Interviewer: What is the target?

Designer: The N-terminal domain of an IS110-like transposase from Actinomycetes. The binder is a nanobody, numbered sequentially along its chain.

Interviewer: Here is the target sequence: MRLPLGIDVACRASHRATCTDATGEIHFSGRRFTTIPTDLERLWGSLPTTDAVVVIMEPTRNAWVPLAAWFQCHGAKVVLAPPEQSADLRDYYSKHAKNDRLDSRVLARLPLLHPERLRELSD

And the starting nanobody: QVQLQESGGGLVQAGGSLRLSCAASGSTSGINRMGWYRQAPGKQREFVAISYNEIRLYAGSVKGRFTISRDNAKNTVYLQMNSLEPEDTAVYYCNVYEGDDEYWGQGTQVTVSA

Where is the site?

Designer: It covers the target's loop and helix from Arg61 to Ala69, and its C-terminal tail. Every structure and binding effect we discuss is computed, not measured.

Interviewer: Each mutant is compared with its parent, the best design so far. What does Tyr97Ala do in CDR3?

Designer: It ranks far lower. Tyr97 rests against target Arg61 and Asn62, and with alanine no reliable binding pose emerges. A methyl group may offer this polar loop too little.

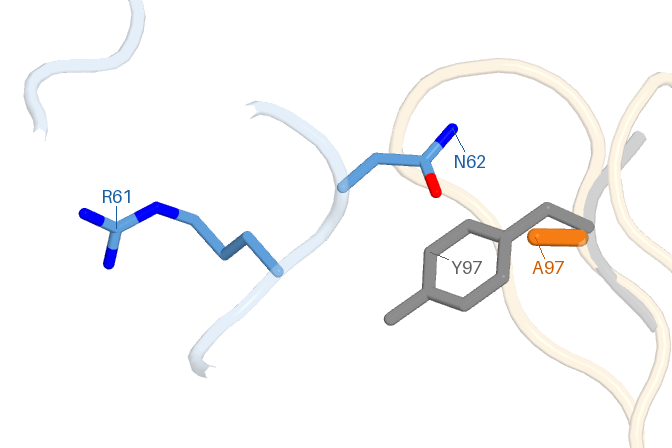
Tyr97Ala on the parent's pose near target Arg61 and Asn62, with the old side chain gray, the new one orange and target residues blue. In every panel, a dashed line is a polar contact in that particular model; a bond that most other predictions lack is treated as absent in the text.

Interviewer: And Leu57Thr + Tyr58Leu in CDR2?

Designer: Predicted affinity is much lower, and the pose is uncertain. Leu57 lies against target Trp64 and Val65, while Tyr58 makes a backbone hydrogen bond with target Ser122. Smaller, more polar threonine may suit that hydrophobic patch poorly, but neither substitution is isolated.

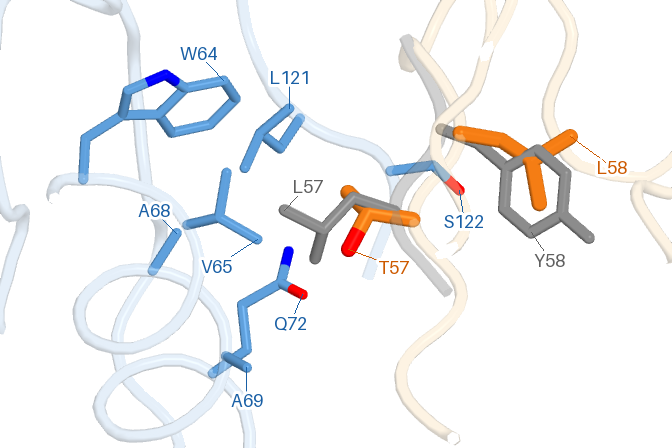
Leu57Thr + Tyr58Leu on the parent's pose, with target Trp64, Val65 and Ser122.

Interviewer: What about Tyr52His, also in CDR2?

Designer: It is predicted to weaken binding. Tyrosine touches target Asn62 and Val65, whereas histidine reaches only Val65. New contacts elsewhere, including a hydrogen bond from Tyr97 to the target's Arg61 backbone, apparently don't compensate.

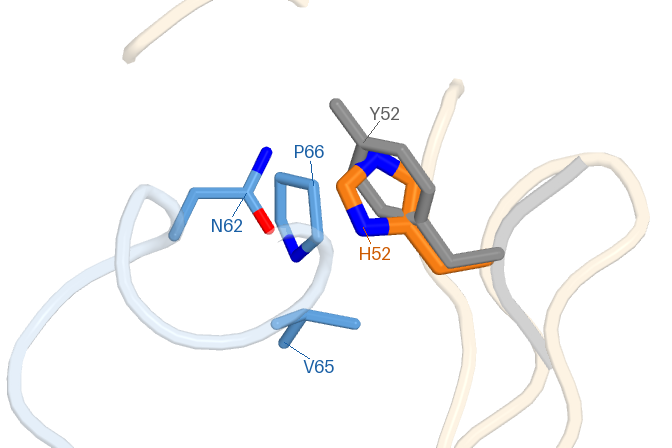
Tyr52His beside target Asn62, Val65 and Pro66.

Interviewer: How does Arg33Gln + Tyr58Val fare?

Designer: It ranks about level, so the parent stays. In CDR1, glutamine gives up arginine's hydrogen bonds to target Arg61 and Asn62 and simply leans on Asn62. Valine keeps the backbone bond to target Ser122. Framework gains, including a salt bridge from Glu46 to target Arg119, may offset the loss.

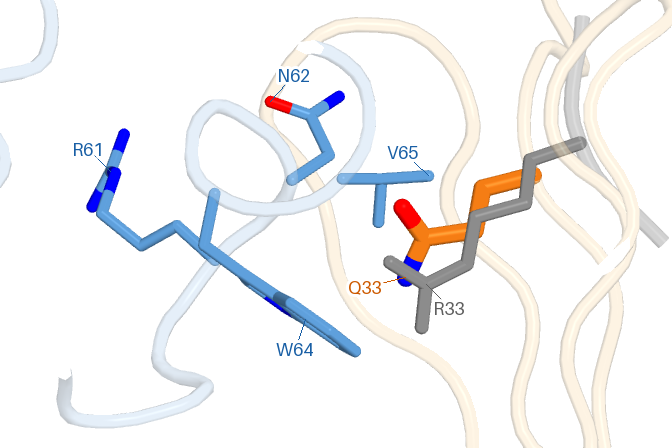
Arg33Gln near target Arg61 and Asn62.

Interviewer: And Tyr58Phe alone?

Designer: Predicted affinity is higher, and this becomes the parent. Removing the hydroxyl leaves the backbone bond to target Ser122 intact, so the contacts don't explain the gain.

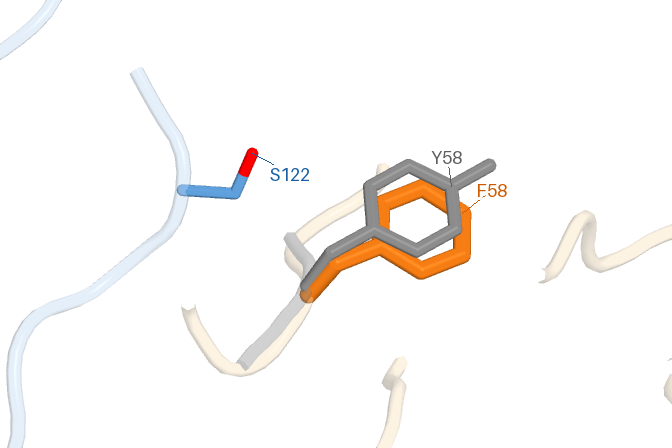
Tyr58Phe beside target Ser122.

Interviewer: What happens with Arg33Gly + Tyr52Ser?

Designer: The mutant ranks higher, and both substitutions carry forward. Glycine loses arginine's hydrogen bonds and only grazes target Asn62, but serine bonds to Asn62 where tyrosine merely packed. Framework Tyr37 gains a hydrogen bond to the target's Pro59 backbone, and Glu46 pairs with target Arg119. Less bulk may let the surfaces settle together, though neither change can take sole credit.

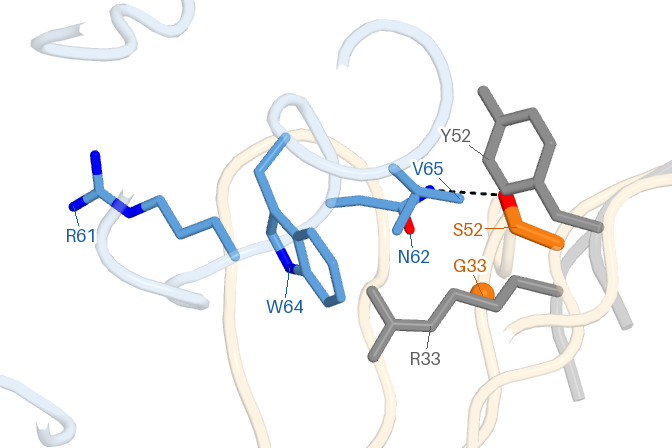
Arg33Gly + Tyr52Ser facing target Arg61, Asn62 and Val65.

Interviewer: Asn32Asp, in CDR1?

Designer: It is predicted to be harmless, though no improvement. Asn32 hydrogen-bonds to target Asn62 through backbone and side chain, while aspartate hardly reaches it. Those bonds seem dispensable.

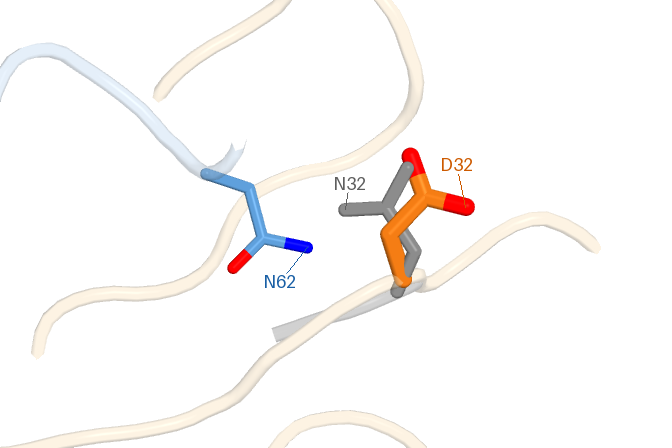
Asn32Asp near target Asn62.

Interviewer: What comes of Gly33Val + Ile55Ala?

Designer: The pair is predicted to be very harmful, with no dependable pose. Ile55 in CDR2 covers Val65, Pro66 and Ala69 on the target helix, which alanine probably cannot do. Branched valine might also crowd target Asn62, and either could be responsible.

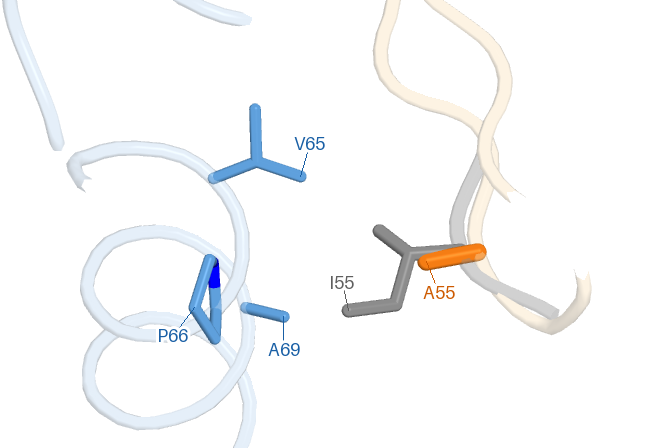
Ile55Ala on the parent's pose, with target Val65, Pro66 and Ala69.

Interviewer: How about Tyr97Arg?

Designer: It ranks much lower. Arginine keeps the hydrogen bond to the target's Arg61 backbone, adds one to Pro59 and still touches Asn62, but no longer packs against Arg61. Burying a positive charge near that target arginine may cost more than the extra bond returns.

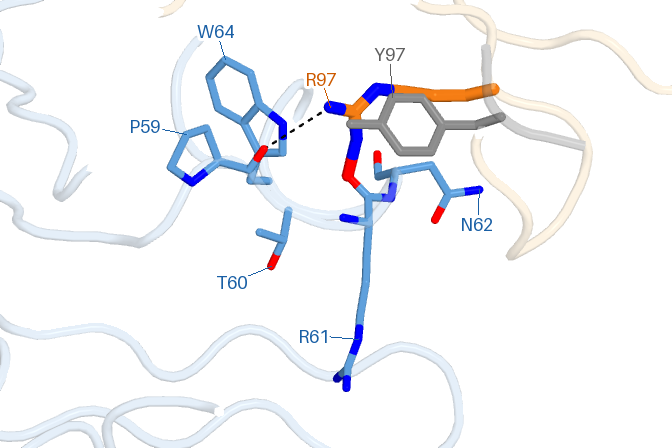
Tyr97Arg with target Pro59, Arg61 and Asn62.

Interviewer: And Asp100Gly, further along CDR3?

Designer: Predicted affinity is essentially unchanged, so the parent stays. The salt bridge to target Arg12 disappears, and Ile50 loses touch with target Trp64, while framework Lys63 pairs with target Asp123. One salt bridge may be standing in for another.

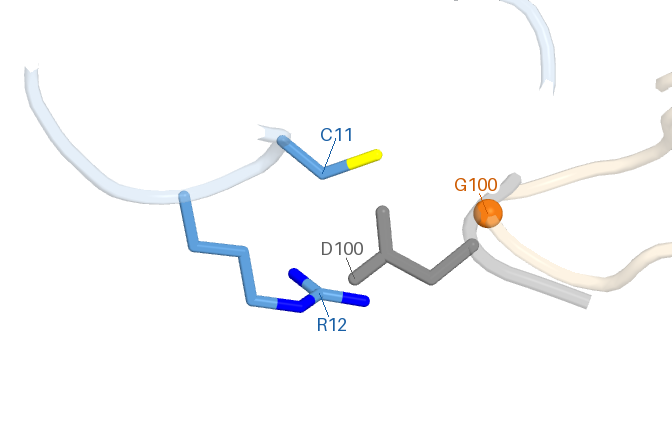
Asp100Gly near target Cys11 and Arg12.

Interviewer: What does Tyr97Ser do?

Designer: It is predicted to strengthen binding and becomes the parent. Serine loses the hydrogen bond to the target's Arg61 backbone but still nestles against Arg61 and Asn62. Meanwhile, Phe47 reaches target Pro59, Asp100 reaches target Cys11, and Lys63 pairs with target Asp123. A small polar residue may allow a closer fit. Alanine is small too, but it lacks the hydroxyl and sits in a different parent, so size alone is no guide.

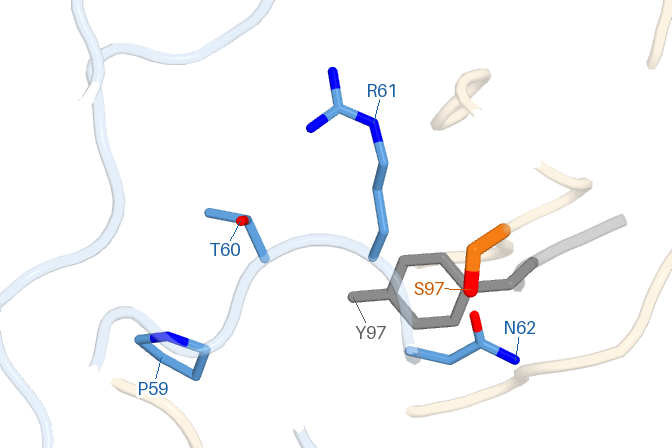
Tyr97Ser beside target Pro59, Arg61 and Asn62.

Interviewer: And Ser52Met + Ser97Tyr?

Designer: Predicted affinity is far lower, and no convincing pose remains. The two serines lie against target Asn62, so enlarging both may crowd it. The tyrosine undoes the previous gain, and methionine's share is unknown.

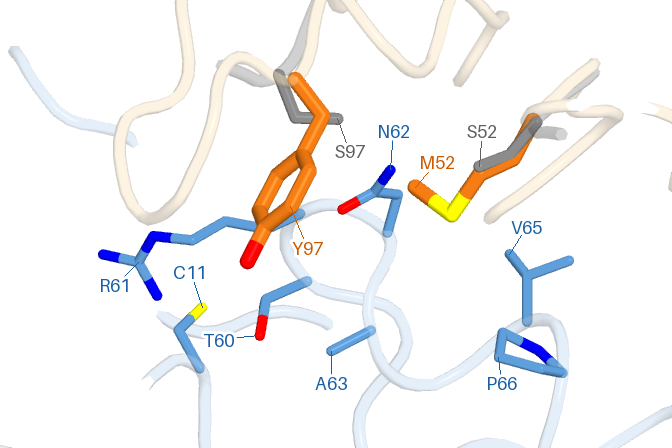
Ser52Met + Ser97Tyr on the parent's pose, around target Arg61, Asn62 and Val65.

Interviewer: What about Ser52Ile?

Designer: That one ranks lower. Isoleucine touches target Asn62 and Val65 but cannot make serine's hydrogen bond, and Ile50 comes away from target Trp64. Its branched shape may disturb the neighboring packing.

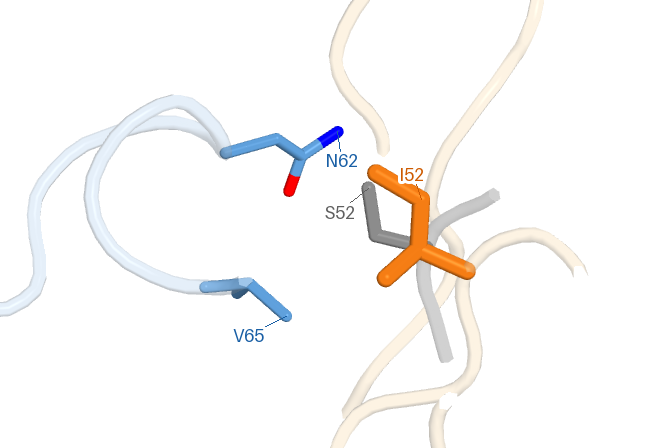
Ser52Ile with target Asn62 and Val65.

Interviewer: Ser52Lys?

Designer: It ranks alongside the parent, which stays. Lysine hydrogen-bonds to the backbone and side chain of target Asn62 and stretches over Val65 and Pro66. Ser97 also bonds to Asn62, while framework Gln44 leaves target Pro82. The added contacts bring no net gain.

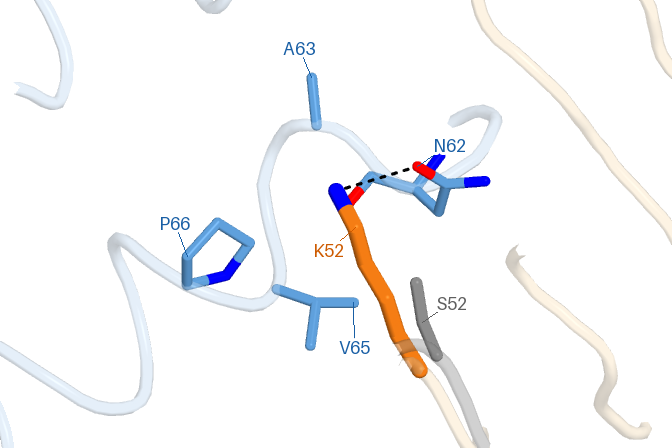
Ser52Lys near target Asn62, Val65 and Pro66.

Interviewer: And Ser52Tyr?

Designer: It is predicted to be harmless, without displacing the parent. Tyrosine trades the hydrogen bond for packing across target Asn62, Val65 and Pro66. So neither small size nor that bond looks essential here.

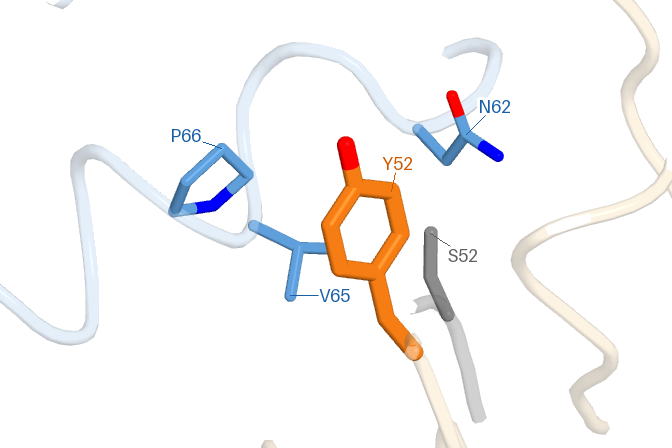
Ser52Tyr facing target Asn62, Val65 and Pro66.

Interviewer: How does Gly33Arg + Ser52Glu compare?

Designer: It is predicted to weaken binding greatly. Arginine bonds to the target backbone at Arg61 and Asn62, but glutamate touches only target Val65. Phe47, Ser97 and Asp100 lose their contacts with target Pro59, Arg61 and Cys11, respectively. Two long, charged side chains together may prop the interface open.

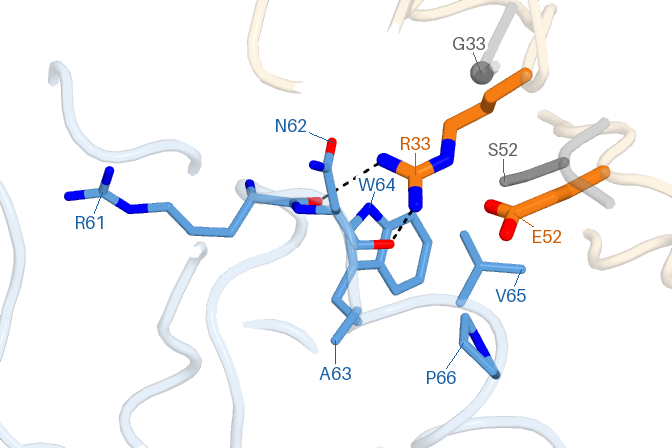
Gly33Arg + Ser52Glu with target Arg61, Asn62 and Val65.

Interviewer: And Leu57Phe + Glu102Pro?

Designer: The mutant ranks far lower. Phenylalanine keeps leucine's contacts with target Trp64, Val65 and Leu121 and adds Ala68 and Ala69. In CDR3, proline loses glutamate's hydrogen bond to the target's Arg61 backbone. Ser52 also loses its bond to target Asn62, Ile55 leaves target Pro66, and Phe47 leaves target Pro59. Either the larger ring or the stiffer loop could be shifting the fit.

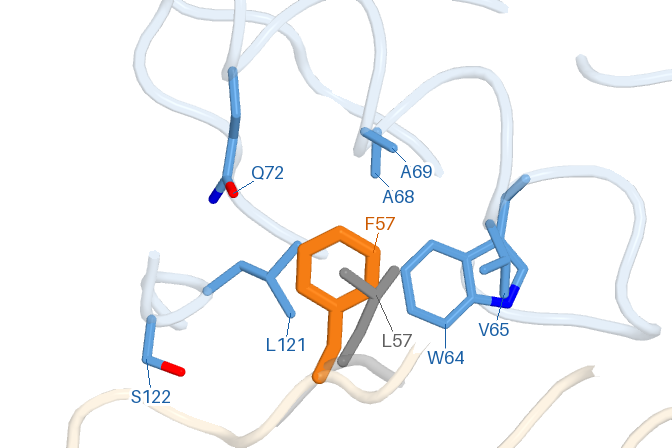
Leu57Phe among target Trp64, Val65, Ala68, Ala69 and Leu121.

Interviewer: Which design comes out best overall?

Designer: The one carrying Arg33Gly + Tyr52Ser + Tyr58Phe + Tyr97Ser. It ranks far higher than the start, and its interface is predicted with confidence.

Its sequence is: QVQLQESGGGLVQAGGSLRLSCAASGSTSGINGMGWYRQAPGKQREFVAISSNEIRLFAGSVKGRFTISRDNAKNTVYLQMNSLEPEDTAVYYCNVSEGDDEYWGQGTQVTVSA

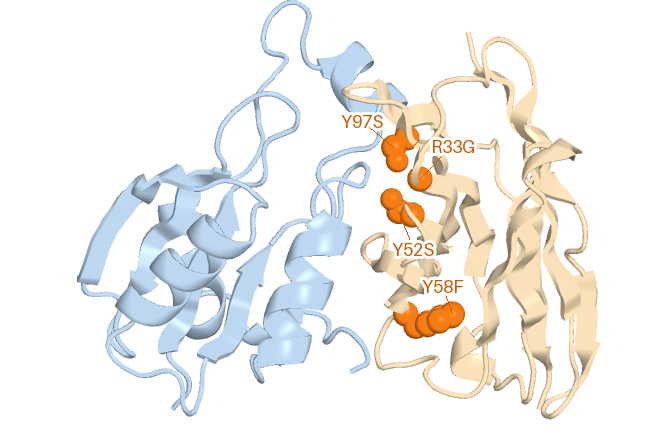
The final complex, with the target pale blue, the binder pale orange and side chains that differ from the start as orange spheres.

Interviewer: What does this target want from a binder?

Designer: The predictions favor a hydrophobic core of binder Phe47, Ile50, Ile55 and Leu57 over target Trp64, Val65, Pro66, Ala69 and Leu121. Mutants altering position 55 or 57 rank far lower, though always with a second substitution present.

The target's tail is held by backbone hydrogen bonds from binder Phe58 and Gly60, with phenylalanine preferred to tyrosine at 58. Binder Glu46 and Lys63 add salt bridges to target Arg119 and Asp123.

Around target Arg61 and Asn62, the predictions favor compact binder residues: glycine at 33 together with serine at 52, and serine at 97, with Glu102 bonding to the target backbone. Position 52 also accepts lysine or tyrosine, and positions 32 and 100 each tolerate the substitution tried.

They disfavor alanine or arginine at 97, histidine or isoleucine at 52, and enlarging two residues beside target Asn62 at once. Extra contacts at one position seem worth little when the surrounding fit suffers.